# Fitting a helical minibinder to a Kingella denitrificans lipoprotein

How can a binder cover a surface where charged side chains, an aromatic ring, hydroxyl groups and exposed backbone lie close together? Burying nonpolar atoms is favorable, but polar groups that lose their water need new partners. This lipoprotein from Kingella denitrificans poses that problem to an 83-residue minibinder.

Target sequence: MKKIHLSAIIAALVLSACSAPNPASGVSGGRSGYTLAQQHWSDVTKIRAEARRIGAKVRDGQMTKVQAAQHLNRFRLRTSGSNIVDDSVYEIYLQAMVDSQRGTITAAQSKAMIEHALRGWQQRWPHLNNKPNNPAFTNWLLEFMGMQPLQ

Starting binder: NPLSSSERKKIIKEAKKIIKDFLEDVEFLREEFMDYLEEAEESENGEISEEEIEKELENFLRRLELMTQNFINYLKSLEKQAQ

Folding the sequences together gives this model.
Amino acid sequence: MKKIHLSAIIAALVLSACSAPNPASGVSGGRSGYTLAQQHWSDVTKIRAEARRIGAKVRDGQMTKVQAAQHLNRFRLRTSGSNIVDDSVYEIYLQAMVDSQRGTITAAQSKAMIEHALRGWQQRWPHLNNKPNNPAFTNWLLEFMGMQPLQ
Amino acid sequence: NPLSSSERKKIIKEAKKIIKDFLEDVEFLREEFMDYLEEAEESENGEISEEEIEKELENFLRRLELMTQNFINYLKSLEKQAQ
Repeated sequence: MKKIHLSAIIAALVLSACSAPNPASGVSGGRSGYTLAQQHWSDVTKIRAEARRIGAKVRDGQMTKVQAAQHLNRFRLRTSGSNIVDDSVYEIYLQAMVDSQRGTITAAQSKAMIEHALRGWQQRWPHLNNKPNNPAFTNWLLEFMGMQPLQ
Repeated sequence: NPLSSSERKKIIKEAKKIIKDFLEDVEFLREEFMDYLEEAEESENGEISEEEIEKELENFLRRLELMTQNFINYLKSLEKQAQ
């Protein structure tokens, strides 16, 4: 069998916690003065924690996917406010949850809808005039999907 | 531009909380993946292929790396406040 051993997977998991990202990446003094809000990563952390809490309620049958998406919208708005990027991404996220709950799309199709919208914003972001300084909902969802943040 | 003793203590306290919260986030992510591996181990009919397990491992590692990068960016933003 020429496939990955589970014991090697477990060892890699322990060691990967020691990986350091490139600390010099993203340092640029010549940019157009764009900077993420001071509270941006704190807001991402808050949204992650709330999404985890609400996800447990969906898993336990205490909320539907749509109810959880609506709760998360109220939470993100209180936490990080509104902006064109987060509002656009949330609309697609909500539609994916509605369609998934109705059974009109599969879980894989729901994920693909969200990934497609996120890739669109990743492509537009470098060229976006007047970038929002706190796209915290979008950066949380990018992290959750294993995709690079807007920055 | 040196911080007061009170300001320094607040920043250190916040950094301690950020580190604690990060470790909790990592533990939840680890638990999710360990649950997946236990399900895959119990699958005797090959419904979960080794290729599928490898893809799920890659997804877990990518999410962990991004969460770690975002955590480091959070600490860097706090460090910048201290200057």

Every structure and binding outcome here comes from computation rather than experiment. Each design is made from, and compared with, the current lead, meaning the best binder so far. Residues belong to the binder unless assigned to the target.

## Asp25→Phe/Asn73→Tyr

Asp25, in helix 1, forms salt bridges with target Arg48 and Arg52, while Asn73, in helix 2, rests against target Trp41. Do aromatic rings here make a worse binder?

Yes, predicted binding is far worse, and no reliable pose emerges. Losing the salt bridges is a plausible cause, though tyrosine's bulk may contribute.

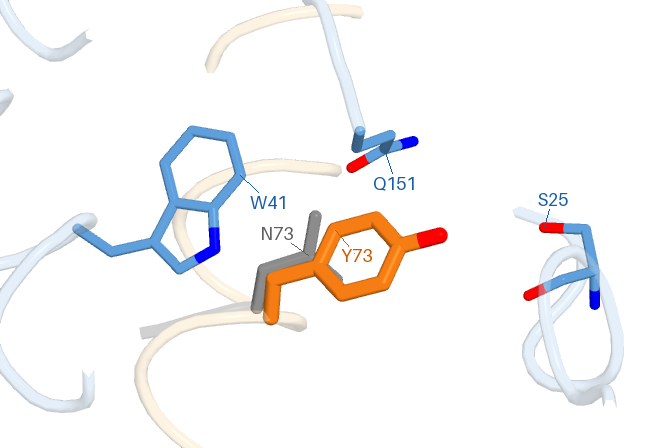
Asn73→Tyr overlaid on the earlier pose, with the old side chain gray, the new one orange, and target Ser25, Trp41 and Gln151 blue. These views use one predicted model apiece and draw its polar contacts as dashes; the text goes by what most predictions agree on, which may be fewer bonds.

## Met67→Leu

Met67, in helix 2, lies against target Arg48 and Glu143. Is binding tighter or looser with leucine?

Tighter, the model predicts, and this becomes the current lead. Leu67 keeps target Arg48 but leaves Glu143, and the binder shifts, parting Phe60 from target Leu13. Shorter and less flexible than methionine, leucine may settle more readily against the arginine's hydrocarbon stem.

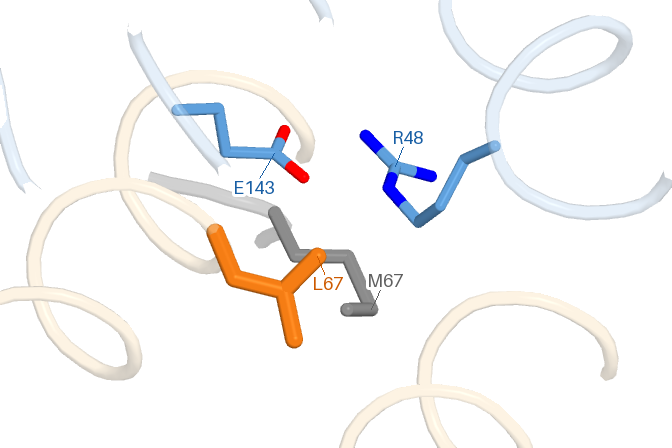
Met67→Leu beside target Arg48 and Glu143.

## Phe22→Tyr/Tyr74→Glu

Phe22, in helix 1, has no steady target contact. Tyr74, in helix 2, touches target Trp41, Ser42 and Thr45, hydrogen bonding to the serine. Does the changed binder hold on any differently?

Yes, it is predicted to hold on better, and both changes carry forward. Tyr22 still lacks a steady contact, while Glu74 keeps target Trp41 and Ser42 and hydrogen bonds to Thr45. In the shifted pose, Asn70 trades its hydrogen bond with target Glu143 for bonds to target Thr45 and the Trp41 backbone, and meets target Val44. This polar network may explain the gain, though neither change is tested alone.

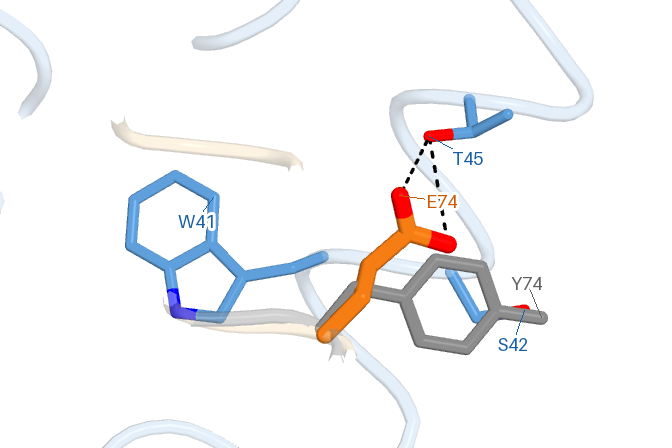
Tyr74→Glu in the new pose, with target Trp41, Ser42 and Thr45.

## Gln69→Thr/Asn70→Trp

In helix 2, Gln69 now has no steady partner, whereas Asn70 engages target Trp41, Val44 and Thr45. Is binding impaired by these changes?

Yes, severely in the prediction, which finds no dependable pose. Tryptophan probably cannot fit or hydrogen bond as the small amide does, and threonine may also weaken the helix.

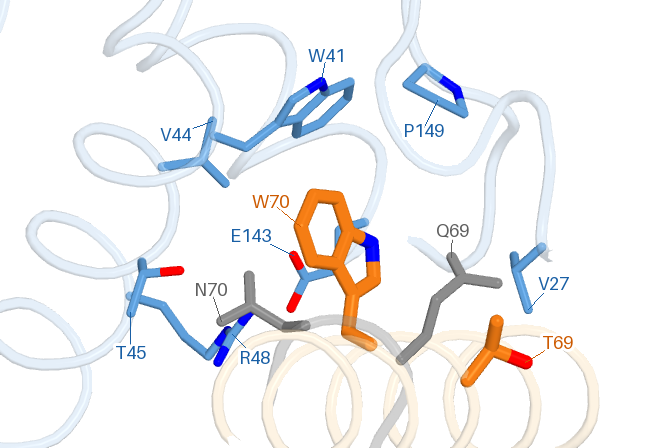
Gln69→Thr/Asn70→Trp with target residues including Trp41, Val44, Thr45 and Glu143.

## Asn73→Trp/Glu74→His

Both original residues touch target Trp41, and Glu74 also reaches target Ser42 and Thr45. Does this design retain, exceed or fall short of the current lead's binding?

It is computed to fall far short. Trp73 adds target Gln151, and His74 hydrogen bonds to the target's Ser42 backbone instead of Thr45. As the pose moves, Arg62 and Asn70 lose their bonds to the target backbone, a loss the new contacts apparently cannot repay.

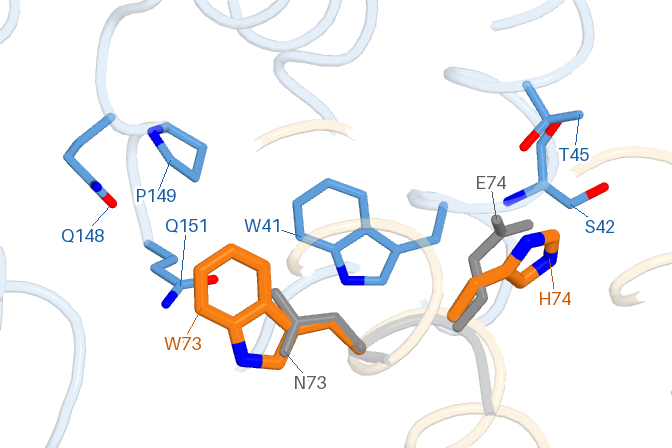
Asn73→Trp/Glu74→His in the new pose, near target Trp41, Ser42, Thr45 and Gln151.

## Arg62→Glu/Asn73→Trp

Arg62, in helix 2, hydrogen bonds to the backbone of target Gly146, and Asn73 leans on target Trp41. Is this a worse binder than the current lead?

Yes, much worse by prediction, with no trustworthy placement. Glutamate cannot donate arginine's hydrogen bond, but the tryptophan could equally be responsible.

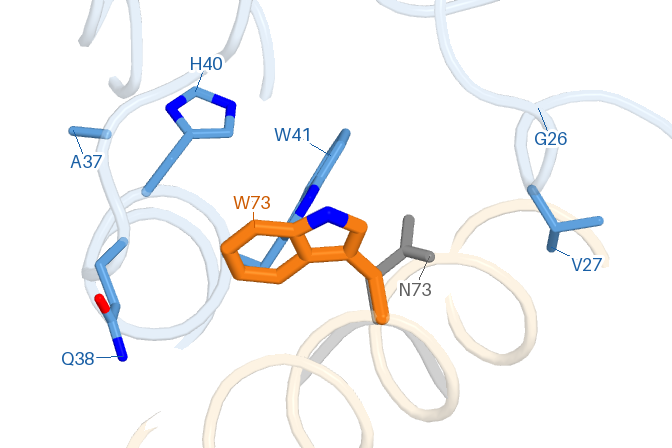
Asn73→Trp overlaid on the earlier pose, near target Gln38, His40 and Trp41.

## Leu66→Val

Leu66, in helix 2, nestles against target Glu143 and the adjoining loop residues Gly146, Met147 and Gln148. Tighter or looser binding with valine?

Far looser, according to the model, and the pose becomes uncertain. Valine is a carbon shorter and branches beside the backbone, so it probably reaches the loop less well and suits the helix less.

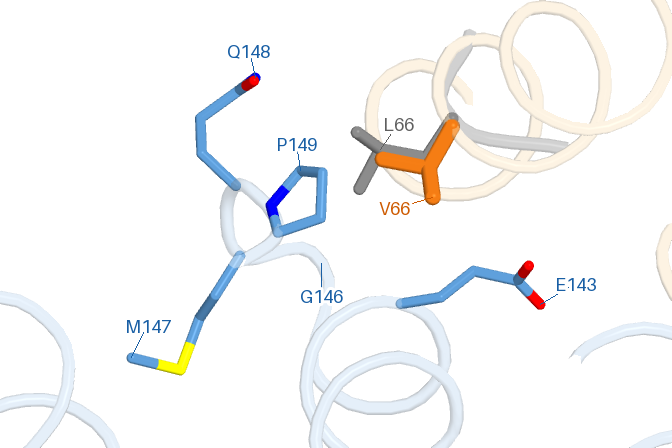
Leu66→Val overlaid on the earlier pose, with target Glu143 and Gly146 through Pro149.

## Glu65→Lys

Glu65, in helix 2, touches Pro23 in a target loop. If its charge is reversed, does the binder hold on any differently?

Yes, its predicted hold weakens. Lys65 finds no lasting partner. The lost contact could matter, as could placing a positive charge a helical turn from Arg62.

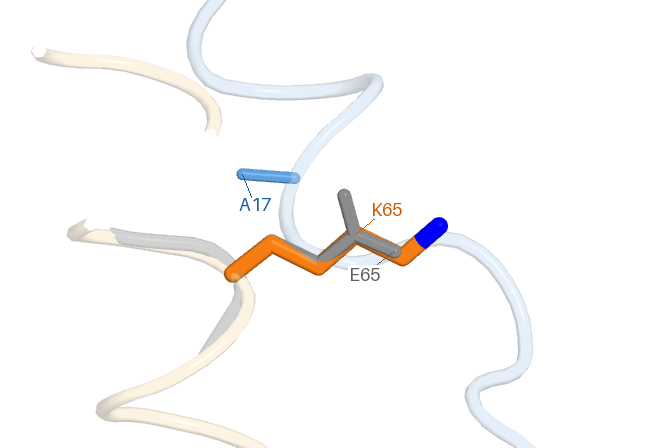
Glu65→Lys in the new pose, with target Ala17.

## Arg63→Ile/Ser77→Ala

In helix 2, Arg63 lies against target Phe144 and hydrogen bonds to its backbone, while Ser77 bonds to the backbone of target Gln38. Do nonpolar replacements impair binding?

Yes, modelled binding is greatly impaired, leaving no convincing pose. Neither new side chain can hydrogen bond, which suggests that at least one of these backbone links matters.

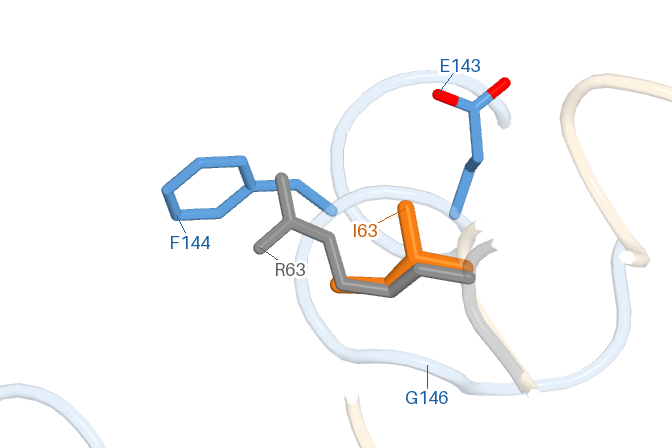
Arg63→Ile overlaid on the earlier pose, with target Glu143, Phe144 and Gly146.

## Glu65→Lys/Leu66→Val

Glu65 meets target Pro23, and Leu66 meets target Glu143 and the loop beyond it. With both changed together, is binding retained, exceeded or reduced?

It is predicted to fall short of the current lead. Lys65 loses target Pro23 and Val66 loses target Gln148, which hydrogen bonds to the binder's Gln69 in a shifted pose. Arg62 and Asn70 give up their bonds to the target backbone. The contacts do not establish why the pair suffers less than valine alone.

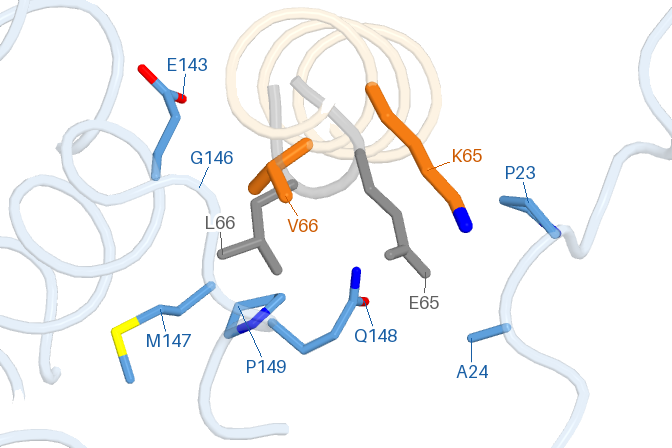
Glu65→Lys/Leu66→Val near target Pro23, Glu143 and Gly146 through Pro149.

## Asp25→Glu/Asn73→Phe

Asp25 pairs with target Arg48 and Arg52, and Asn73 touches target Trp41. Do a longer acid and a phenyl ring make a worse binder?

Yes, a far worse one in the model, without a credible pose. The charge survives, so the extra reach at 25 or the ring at 73 may be to blame.

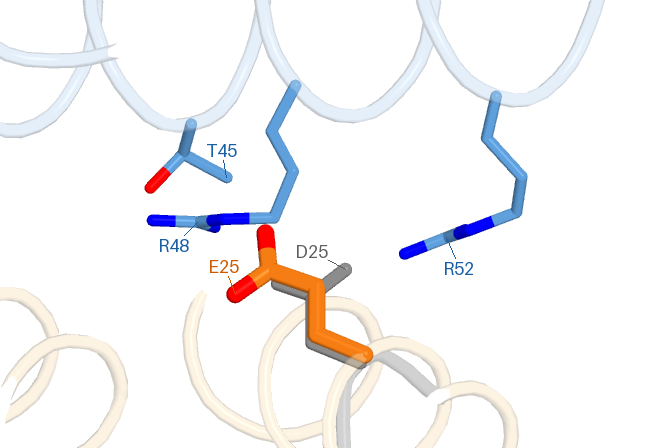
Asp25→Glu overlaid on the earlier pose, with target Thr45, Arg48 and Arg52.

## Asp21→Leu/Leu67→Phe

Asp21, in helix 1, grazes target Thr45, and Leu67 rests on target Arg48. Tighter or looser binding after these changes?

Looser, by prediction, even though Leu21 settles against target Thr45 and Phe67 reaches target Glu143 as well as Arg48. More contact need not mean a better fit: the ring may crowd these charged residues, or the aspartate's charge may be missed.

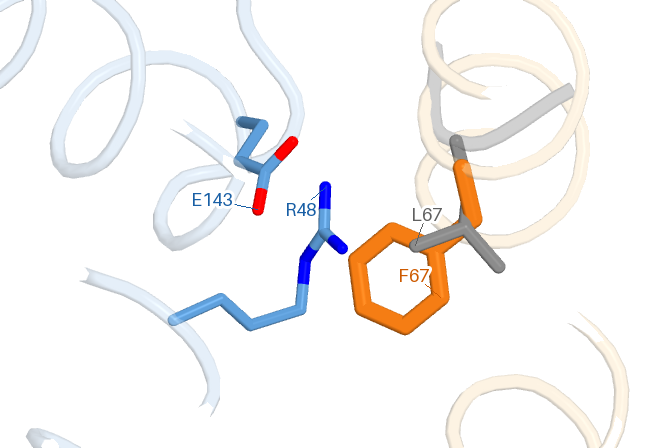
Leu67→Phe beside target Arg48 and Glu143.

## Glu65→Ala/Ala82→Leu

Glu65 contacts target Pro23, and Ala82, at the end of helix 2, contacts target Leu6. Does this design hold on any differently?

Not really: predicted binding is about the same, and the current lead stays. The pose shifts and both contacts vanish. They appear dispensable, hinting that the earlier lysine's cost at 65 comes from something else, perhaps its charge.

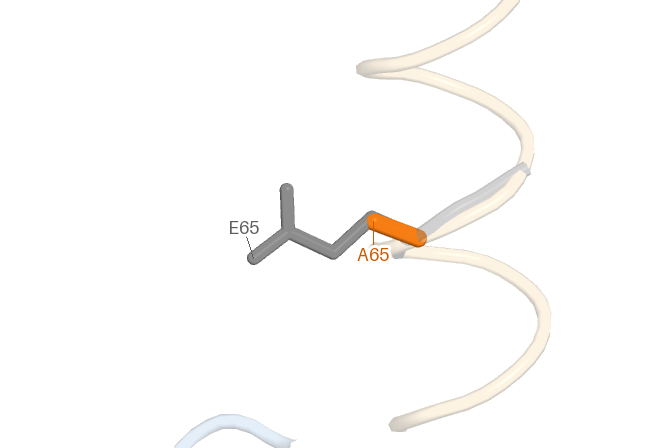
Glu65→Ala in the new pose, with no target residue close enough to draw.

## Leu23→Glu/Asn59→Leu

Leu23, in helix 1, has no steady target contact, and Asn59, in helix 2, only brushes target Met145 and Gly146. Is binding impaired by replacing them?

Not at all. Predicted binding improves, making this the current lead. The pose shifts, with Glu23 still lacking a steady partner and Leu59 skimming target Phe144, Met145 and Gly146. Leucine may suit that nonpolar patch or steady the helix, but such light contacts explain little, and neither change can take sole credit.

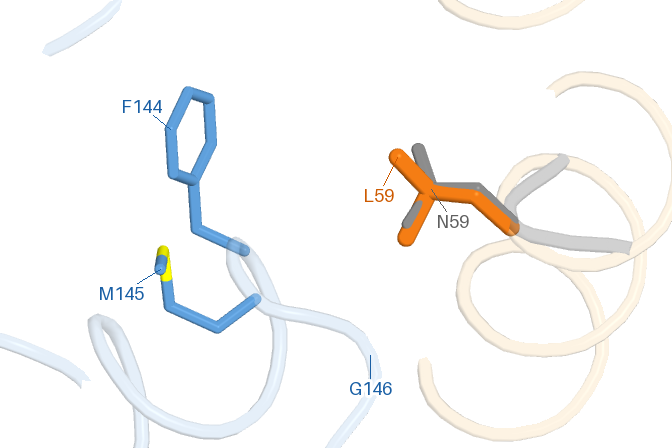
Asn59→Leu in the new pose, with target Phe144, Met145 and Gly146.

## Asn70→Phe/Lys76→Glu

Asn70 hydrogen bonds to target Thr45 and the Trp41 backbone, while Lys76, further along helix 2, now has no steady partner. Does this design match, exceed or fall short of the current lead?

Its computed binding falls short. In a shifted pose, Phe70 touches target Trp41, Val44, Glu143 and Pro149, and Glu76 reaches target Val14. The broader packing probably fails to replace the amide's hydrogen bonds, though the charge reversal may contribute.

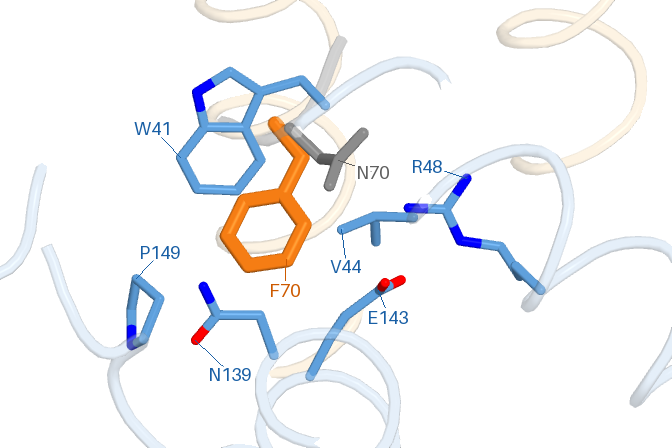
Asn70→Phe in the new pose, near target Trp41, Val44, Glu143 and Pro149.

## Asp25→Val

Asp25 still bridges target Arg48 and Arg52. Is the binder worse with valine there?

Yes, it is predicted to bind far worse. The pose shifts, and Val25 touches both arginines but cannot form salt bridges. Because this change stands alone, it is the clearest sign that charge pairing matters here.

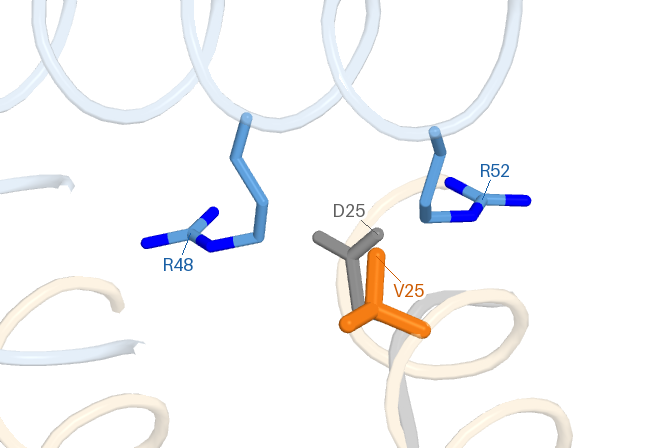
Asp25→Val in the new pose, with target Arg48 and Arg52.

## Leu37→Ile

Leu37, in helix 1, makes glancing contact with target Ile9. Tighter or looser binding with its isomer?

Neither, really, in the prediction, so the current lead stays. The pose shifts and Ile37 has no steady contact, as might be tolerated at the edge of an interface.

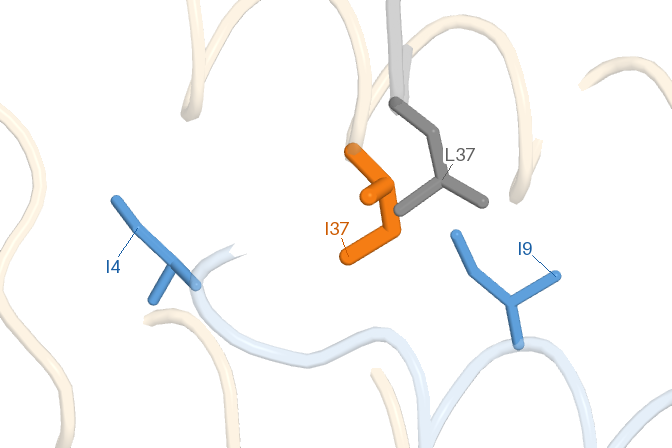
Leu37→Ile with target Ile4 and Ile9.

## Phe22→Tyr/Leu23→Glu/Asn59→Leu/Met67→Leu/Tyr74→Glu

The best design overall carries these five changes. It is predicted to bind far better than the starting binder, and its interface is modelled with confidence.

Final binder: NPLSSSERKKIIKEAKKIIKDYEEDVEFLREEFMDYLEEAEESENGEISEEEIEKELELFLRRLELLTQNFINELKSLEKQAQ

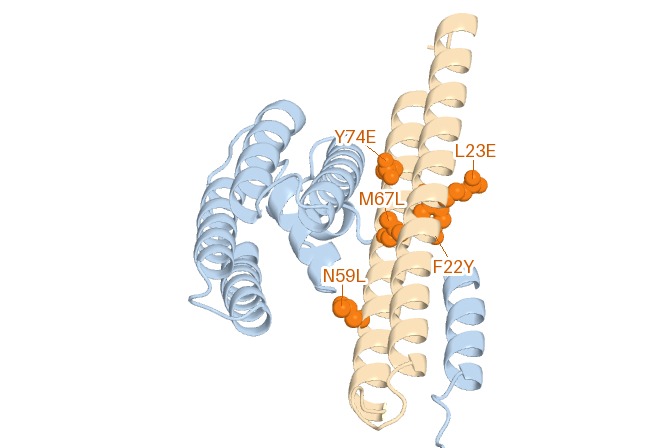
The final complex, with the target pale blue, the binder pale orange and the changed side chains as orange spheres.

## What does this target want from a binder?

The predictions favor aspartate at binder position 25, facing target Arg48 and Arg52, leucine at 66 against the target's Gly146 loop, and leucine at 67 along target Arg48. Single changes support each choice.

Paired changes give less direct support to the hydrogen bonding residues: Arg62 and Arg63 reaching the target backbone at Gly146 and Phe144, and Asn70 and Glu74 around target Trp41 and Thr45, with a small Asn73 alongside. Tyr22, Glu23 and Leu59 belong to favored designs, but their individual roles are unresolved.

The predictions disfavor valine at 25 or 66 and lysine at 65. Every design that introduces an aromatic ring at 25, 67, 70 or 73 also fares worse, though always with a second change. Overall, they favor compact leucine packing flanked by matched charges and hydrogen bonds over added bulk.